Editing an antibody against a bacterial GAF domain

An arginine in one of the target's loops lay between the antibody's heavy (VH) and light (VL) variable domains, with acidic side chains from both reaching toward it. The target was a GAF domain-containing protein from Pseudomonadota. Every structure and binding outcome described here came from computation, and nothing was measured.

Target sequence: MSTLLCKVMAFQPQEGDFLMIAGVGWKPGYVGHARAGADLESPAGFAFQTRRAVISNHLQAEARFRTPRILADHNVKRAINVVLLVADEPYGVLEVDSPLDGRFTEADLAFMRPLPIS

Starting antibody: VH: EVQLVESGGSVVQPGRALRLSCAASGITSSDIAMYWVRQAPGKGLEWLGVIFPVGGLIYYADSVKGRFTISRDNSKNTLYLQMNSLRIEDTAVYYCAKDEIKDSPSFGDIGVWGQGTTVTVSS VL: QSVLTQPRSVSGSPGQSVTISCTGTSSDVGDSFYVSWYQQHPGKAPKFMIYDVSNRPSGVPDRFSGSKSGNTASLIISGLQAEDEADYYCSSASPKTALVFGGGTQLTVL

In silico complex, binder last:
């Protein structure tokens, strides 16, 4: 598959972590069930807590963060995580992933800027 | 405008405990992260810890982990640093700080600093 | 271990330009390296000077500028003035320690 994968991770206040509530390109069983940590060593956690995008262009050599197993299961080579804000409050994280060589840049953030969830 | 005022610094003996307070005015303390940073005489800035507004997430520098505890009372807009088992090397000016909101809403852009409170640990 | 390395001191004459470097020594400073700069005069709290590598907060003179190349950020002070004599610190976000400061650079204006 040569298409991008994407997902929305929504913060769960009771559990203190993220639930994958939406996604495209993932194998059955992940959407609605996959979870991720909200700590700073989680790429989603870092983006959520700091409001700074996480750009990972070399996931096989990534030492800053724990790489979620779901990404290895889909041969993802690069990822970008951006916080989703609702009324200026963090709601969750939008993640775009690619199994292809290439490079996400800060310019790609313009297409991922947080928007109100309708 | 936003102001941070530290208090509680004093002269104490090694092994004692001390609690520092940081009163915030001008905004709610729930906006973005708040920090404790110290500076020993003639030395550089040393980050000690941070409390994030969401999820109760708190991180500490290895140098103080297990001895220092950060807490926040949102009803009083006050940040605390509980310092236990104080050592001579903990002698420093202690700053309370927070991220800038007006120009940058991102973590680590520390736009607001208190004037500091001095802790001296001596025998 | 230190994550951000700064020169211990730099000097310059009034009107000249100086550059203060801040180099990440841990892995993966790379694609998401963001640096803030702080000025500190003796006995005073640090002052926020540059954020996100190159942006100036309101009230900071435009003779202060910043840049990045690879894992090295630079603070550039042009038109050096006597009041610029101070200590300068860089800082960056870190997943392991949340935040890290560089060791500081003492700027002397001669």
């Amino acid at each position: 598959m040569s298409t991008l994968l994407c997902k929305v991770m929504a913060f769960q206040p009771q559990e203190g972590d993220f639930l994958m509530i939406a996604g495209v390109g993932w194998k059955p069983g992940y959407v609605g069930h996959a979870r991720a940590g909200a700590d700073l060593e989680s790429p989603a956690g870092f983006a959520f807590q700091t409001r700074r995008a996480v750009i990972s262009n070399h996931l096989q050599a990534e030492a800053r963060f724990r790489t979620p197993r779901i990404l290895a299961d889909h041969n993802v080579k690069r990822a970008i995580n951006v916080v989703l804000l609702v009324a200026d409050e963090p709601y969750g994280v939008l993640e775009v992933d690619s199994p292809l060589d290439g490079r996400f840049t800060e310019a790609d953030l313009a297409f991922m800027r947080p928007l109100p969830i309708s | 405008e936003v102001q941070l005022v530290e208090s509680g610094g004093s002269v104490v003996q090694p092994g004692r405990a001390l609690r520092l307070s940081c009163a915030a005015s001008g905004i709610t303390s729930s906006d973005i992260a708040m920090y404790w940073v110290r500076q020993a005489p003639g030395k550089g800035l040393e980050w000690l810890g941070v409390i994030f507004p969401v999820g109760g997430l708190i991180y500490y520098a290895d140098s103080v982990k297990g001895r220092f505890t950060i807490s926040r009372d949102n009803s009083k807009n006050t940040l605390y640093l509980q310092m236990n088992s104080l050592r001579i090397e903990d002698t420093a000016v202690y700053y309370c700080a927070k991220d800038e909101i007006k120009d940058s809403p991102s973590f680590g852009d520390i736009g607001v600093w208190g004037q500091g409170t001095t802790v001296t640990v001596s025998s | 271990q230190s994550v951000l390395t700064q020169p211990r001191s730099v000097s310059g004459s009034p009107g000249q330009s100086v550059t203060i470097s801040c180099t990440g020594t841990s892995s993966d400073v790379g694609d998401s390296f963001y640096v803030s700069w702080y000025q500190q005069h003796p006995g005073k709290a640090p002052k926020f000077m540059i954020y996100d590598v190159s942006n100036r907060p309101s009230g900071v003179p435009d003779r202060f500028s910043g840049s990045k190349s690879g894992n090295t950020a630079s603070l550039i002070i042009s038109g050096l003035q006597a009041e610029d004599e101070a200590d300068y610190y860089c800082s960056s976000a870190s997943p392991k320690t949340a935040l890290v400061f560089g060791g500081g650079t003492q700027l002397t204006v001669l």

Residues are numbered sequentially along each chain, not by an antibody scheme. Antibody residues carry VH or VL, and all others belong to the target.

The arginine was Arg52, which formed salt bridges with VH Asp109 and VL Asp52 in the starting model. CDR-H3 lay against Thr50, at the end of a short helix, while CDR-H2 covered Phe48 and Gln49 in that helix and Leu40 in a nearby loop. CDR-L3 rested on Phe46, Arg64 and Phe65. A script chose the edits and applied them to the working design, the best found up to that point.

1. After VH G55N+F107L, the antibody showed a large loss in predicted affinity. VH Gly55 in CDR-H2 had only grazed Phe11. VH Phe107 in CDR-H3 had packed against Thr50 and hydrogen-bonded through its backbone to Thr50 and Arg52. The variant could not be placed reliably on the target, so its new contacts were unknown. Crowding at the glycine or the loss of the ring could each have been responsible.

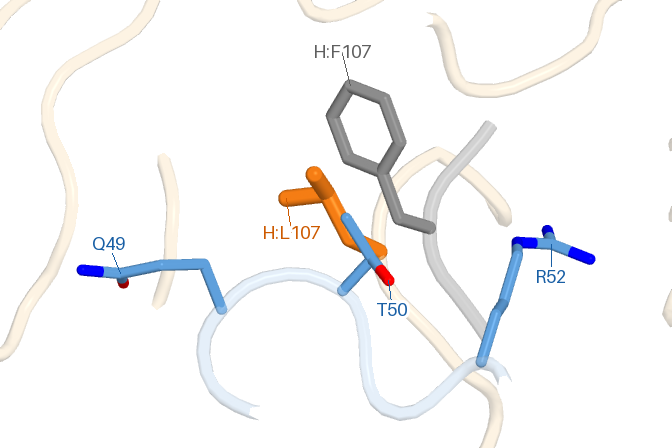
VH F107L beside Gln49, Thr50 and Arg52, with the old side chain gray, the new one orange and target residues blue. Each close-up shows one of several predicted models, with close polar atoms joined by dashes; a bond that most other predictions lack is treated as absent in the text.

2. Under VH F107D + VL Y34F+P95T, predicted affinity fell steeply. No dependable binding geometry emerged. A charge had replaced the ring against Thr50, VL Tyr34 in CDR-L1 had lost the hydroxyl suited to its hydrogen bond with Glu106, and a polar residue had replaced VL Pro95 against Phe46, Arg64 and Phe65. Any of these could have been costly, and the design did not separate them.

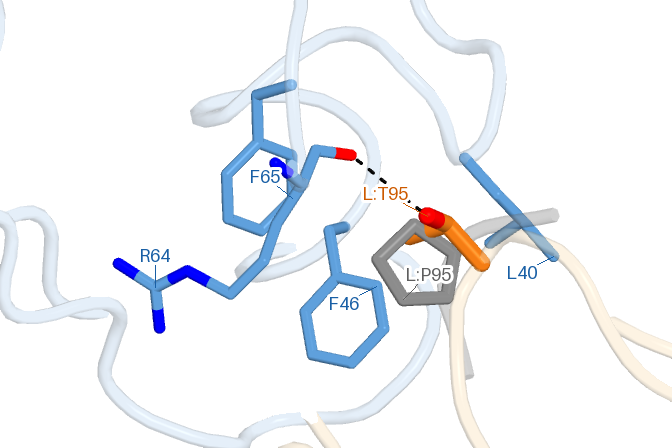
VL P95T with Leu40, Phe46, Arg64 and Phe65 of the target.

3. In this antibody, VH F52N + VL S32D greatly reduced predicted binding. VH Phe52 in CDR-H2 had packed on Leu40 and Gln49, and VL Ser32 in CDR-L1 had hydrogen-bonded to the backbone of Ile55. The variant's position was again uncertain. Asparagine offers little nonpolar surface, and aspartate normally cannot donate a hydrogen bond as serine does, so both edits were plausible causes.

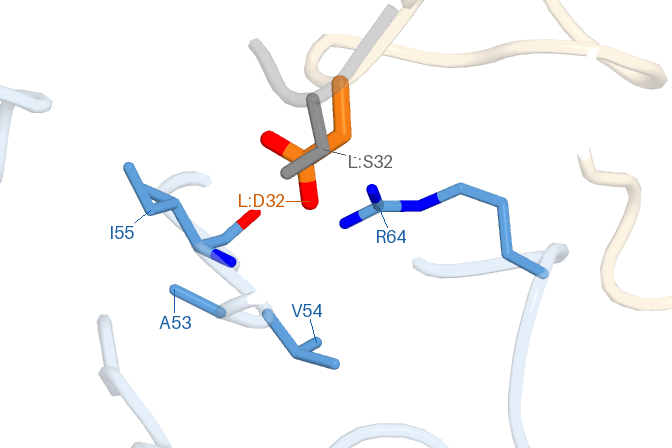
VL S32D, overlaid on the earlier design's pose, near Ala53, Val54, Ile55 and Arg64 of the target.

4. After VH V54A+K102P+D109N, the model showed a gain in affinity, and this became the working design. VH Val54 had packed on Phe11 and Phe48, with a backbone hydrogen bond to Gln49. The alanine packed on Phe48 and Pro90 instead. In CDR-H3, the new proline just brushed Arg52, where the lysine had made no lasting contact, and the asparagine gave up the aspartate's salt bridge to Arg52. The antibody shifted, so that VH Phe107 reached Phe46 and VH Ser106 no longer packed on Arg52. Better nonpolar packing may have outweighed the lost salt bridge, though no single edit could be credited.

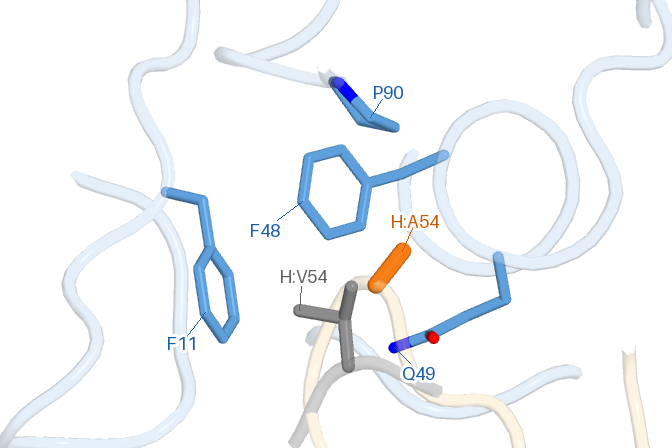
VH V54A among Phe11, Phe48, Gln49 and Pro90 of the target.

5. Under VH S106L+F107I, computed affinity dropped sharply, and no trustworthy complex was obtained. VH Ser106 had only skimmed Arg52, whereas VH Phe107 by now lay against Leu40, Phe46 and Thr50. A flat ring probably suited that patch better than leucine, aspartate or isoleucine. However, each of those replacements came with other edits, here a bulkier neighbor.

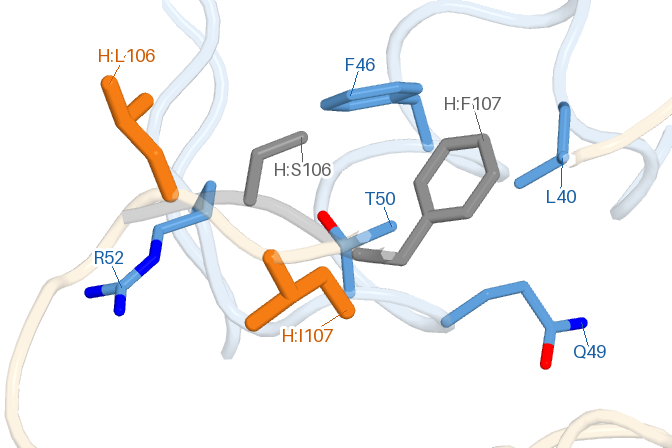
VH F107I and S106L, overlaid on the earlier design's pose, with Leu40, Phe46, Gln49, Thr50 and Arg52 of the target.

6. In this antibody, VH I110L left predicted binding about the same, and it was not kept. Neither isomer at this CDR-H3 position made steady contact with the target. A backbone hydrogen bond appeared between VH Ser106 and Arg52 without evident benefit.

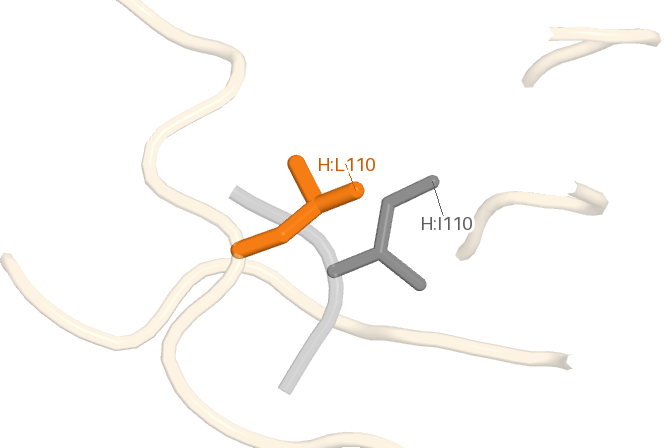
VH I110L, with no target residue near enough to be drawn.

7. After VH G55H, the antibody lost predicted affinity. In the working design, VH Gly55 had a backbone hydrogen bond to Gln49. Histidine packed on Phe11 but lacked that bond. Glycine adopts backbone angles that strain other residues, and this turn of CDR-H2 may have needed that freedom, which would also fit the asparagine in design 1.

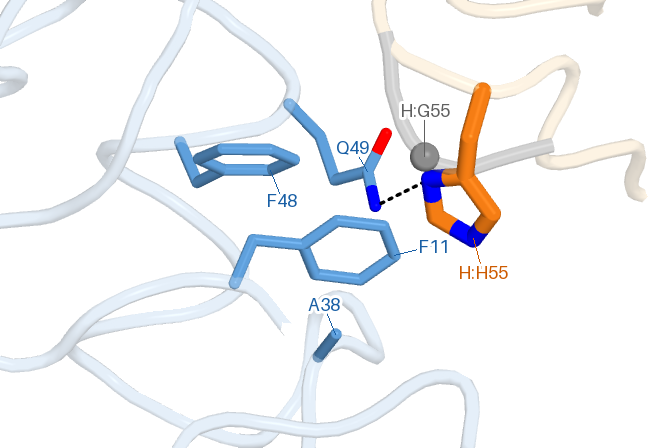
VH G55H near Phe11, Ala38, Phe48 and Gln49 of the target.

8. Under VH L57V, modelled affinity moved downward. The leucine in CDR-H2 had stretched across Asp39, Leu40 and Gln49, while valine touched only Gln49. Although equally nonpolar in character, valine was apparently too short to span the gap from the target's helix to its loop.

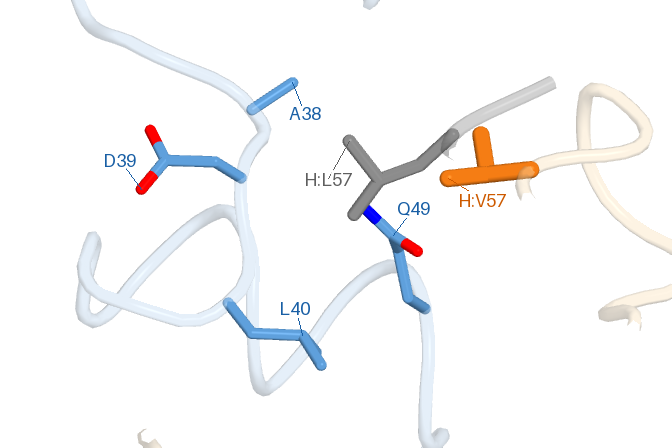
VH L57V facing Ala38, Asp39, Leu40 and Gln49 of the target.

9. In this antibody, VH I110L + VL V53N boosted predicted binding, and both edits entered the working design. Neither position made steady target contact before or after. The bond from VH Ser106 to Arg52 appeared again, and VL Phe33 newly packed on Ala63. Since VH I110L had been neutral alone, the gain pointed to VL V53N in CDR-L2, by itself or with its partner. It may have acted by adjusting the neighboring CDR-L1.

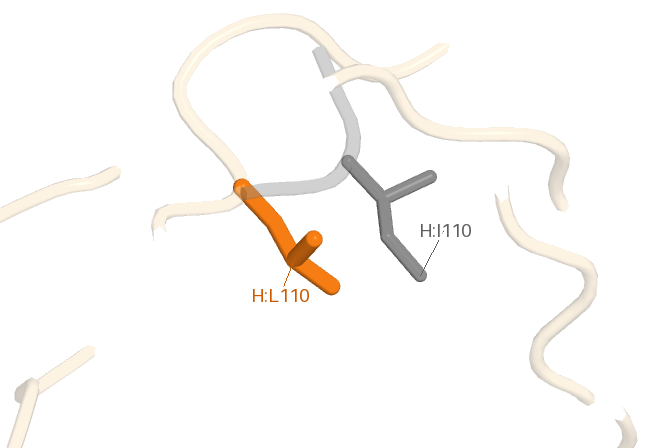
VH I110L, shown without target residues because none lies close by.

10. After VH P53L, predicted affinity rose, and the edit was carried forward. Neither proline nor leucine at this CDR-H2 position held a contact with the target, but CDR-H1 became engaged. VH Ser29 made a backbone hydrogen bond to Arg51, and VH Ile32 packed on Thr50 and Arg51. VH Leu57 meanwhile slipped off Leu40. Replacing the rigid proline may have let the adjacent loops settle differently.

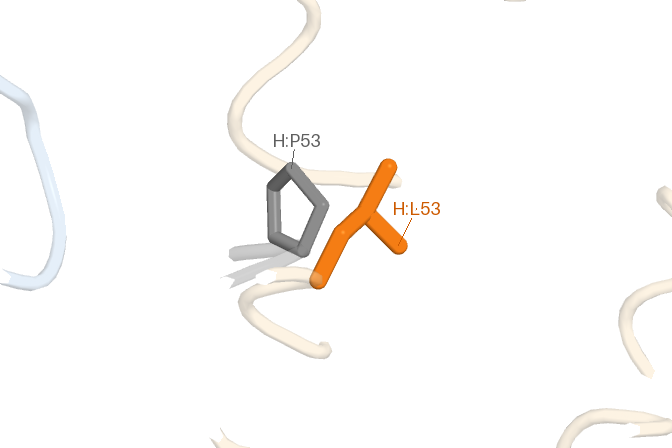
VH P53L, with no target residue in drawing range.

11. Under VH F52I, predicted affinity moved far downward. The ring had covered Leu40, Gln49 and Thr50, but isoleucine reached only Gln49. The antibody shifted, separating VH Ser29 from Arg51 and VH Ala54 from Phe48 and Pro90. Polar contacts from VH Tyr59 to Gln49, VL Asp31 to Arg103 and VL Ser32 to Ile55 formed but did not compensate. The ring's breadth seemed to hold the antibody in place, consistent with the result for asparagine in design 3.

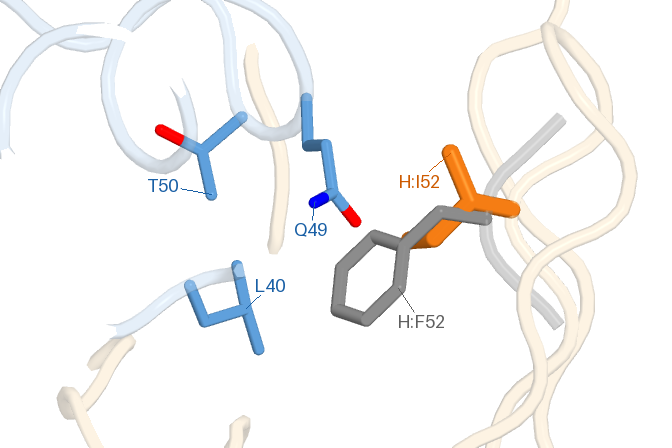
VH F52I against Leu40, Gln49 and Thr50 of the target.

12. In this antibody, VH D103E did not appreciably alter predicted binding, and the working design stayed as it was. The edit preserved the charge at a CDR-H3 position with no steady target contact in either form. VH Leu57 regained its packing on Leu40, which suggested that this particular contact mattered little.

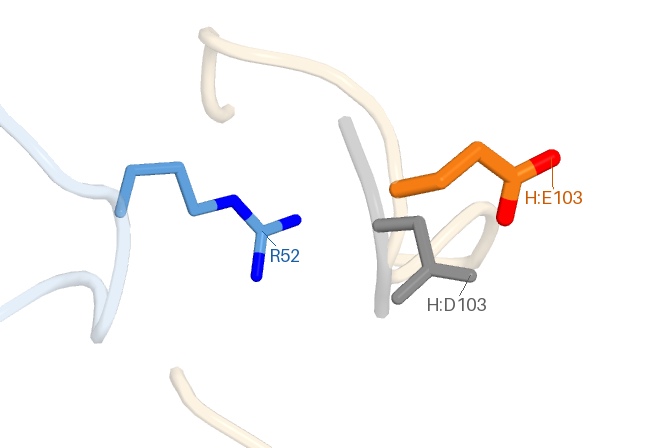
VH D103E and the target's Arg52.

13. After VH Y59F, the antibody suffered a large loss in computed affinity. Both rings at this CDR-H2 position packed on Leu40, but only tyrosine hydrogen-bonded to that residue's backbone. A backbone bond from VH Gly55 to Gln49 returned without rescuing the design. Because the edit removed just a hydroxyl, that group was very likely an anchor, satisfying a backbone polar group that the ring shielded from water.

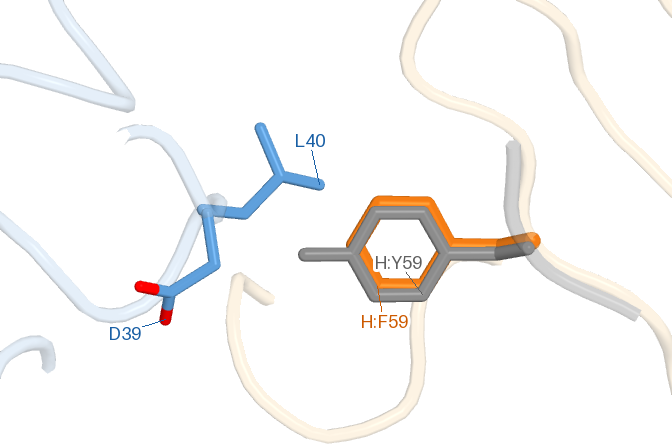
VH Y59F beside Asp39 and Leu40 of the target.

14. Under VH G55E+L57Y + VL K96G, predicted affinity fell far below that of the working design. VH Gly55 had sat lightly against Phe11, Phe48 and Gln49, VH Leu57 had packed on Asp39 and Gln49, and VL Lys96 in CDR-L3 had packed and formed a salt bridge with Glu41. The variant had no reliable placement. Added bulk in CDR-H2 and the missing positive charge were both possible explanations.

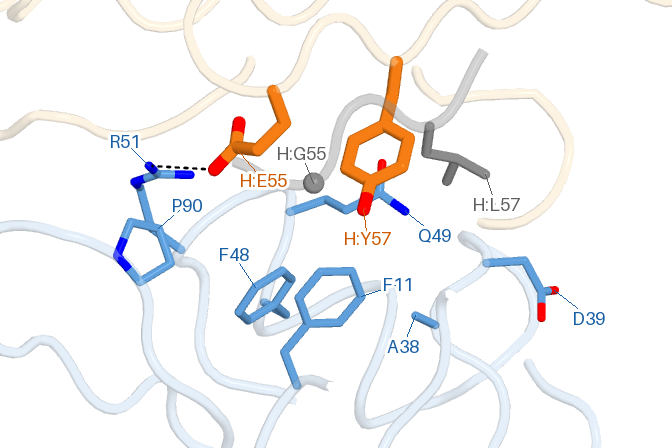
VH L57Y and G55E with Phe11, Asp39, Phe48, Gln49 and Pro90 among the surrounding target residues.

The best overall was design 10, which carried VH P53L+V54A+K102P+D109N+I110L + VL V53N. It was predicted to bind far better than the starting antibody, with a confidently modelled interface.

Final antibody: VH: EVQLVESGGSVVQPGRALRLSCAASGITSSDIAMYWVRQAPGKGLEWLGVIFLAGGLIYYADSVKGRFTISRDNSKNTLYLQMNSLRIEDTAVYYCAKDEIPDSPSFGNLGVWGQGTTVTVSS VL: QSVLTQPRSVSGSPGQSVTISCTGTSSDVGDSFYVSWYQQHPGKAPKFMIYDNSNRPSGVPDRFSGSKSGNTASLIISGLQAEDEADYYCSSASPKTALVFGGGTQLTVL

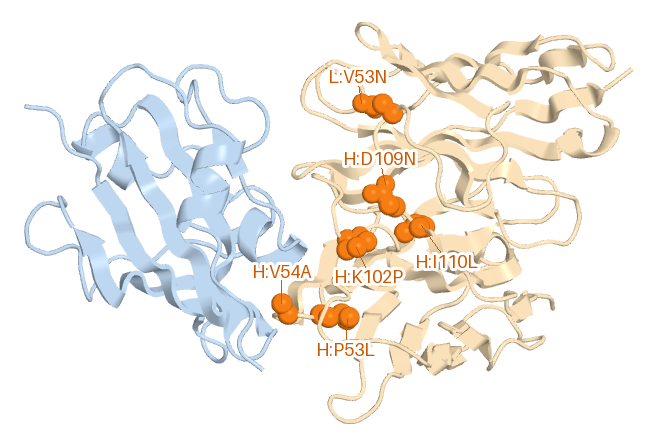
The final complex, with the target pale blue, the antibody pale orange and side chains that differ from the start as orange spheres.

The predictions favored a binder that covered Leu40 and the helix from Phe46 to Thr50 with aromatic rings. Single edits gave the firmest support: phenylalanine at VH 52, tyrosine at VH 59 with its hydroxyl bonded to the Leu40 backbone, leucine at VH 57 reaching Asp39 and Gln49, and glycine at VH 55. Leucine at VH 53 helped indirectly, apparently by bringing CDR-H1 onto Thr50 and Arg51. On weaker evidence from combined edits, the models also favored phenylalanine at VH 107, a small residue at VH 54 against Phe48 and Pro90, proline at VL 95 against Phe46 and Phe65, and lysine at VL 96 opposite Glu41.

The predictions argued against trading the rings for aliphatic or polar side chains, removing the VH Tyr59 hydroxyl, shortening VH Leu57 or adding bulk at VH 55. Arg52, for all its prominence, did not require the salt bridge from VH Asp109, and the final model held it through a backbone hydrogen bond from VH Ser104.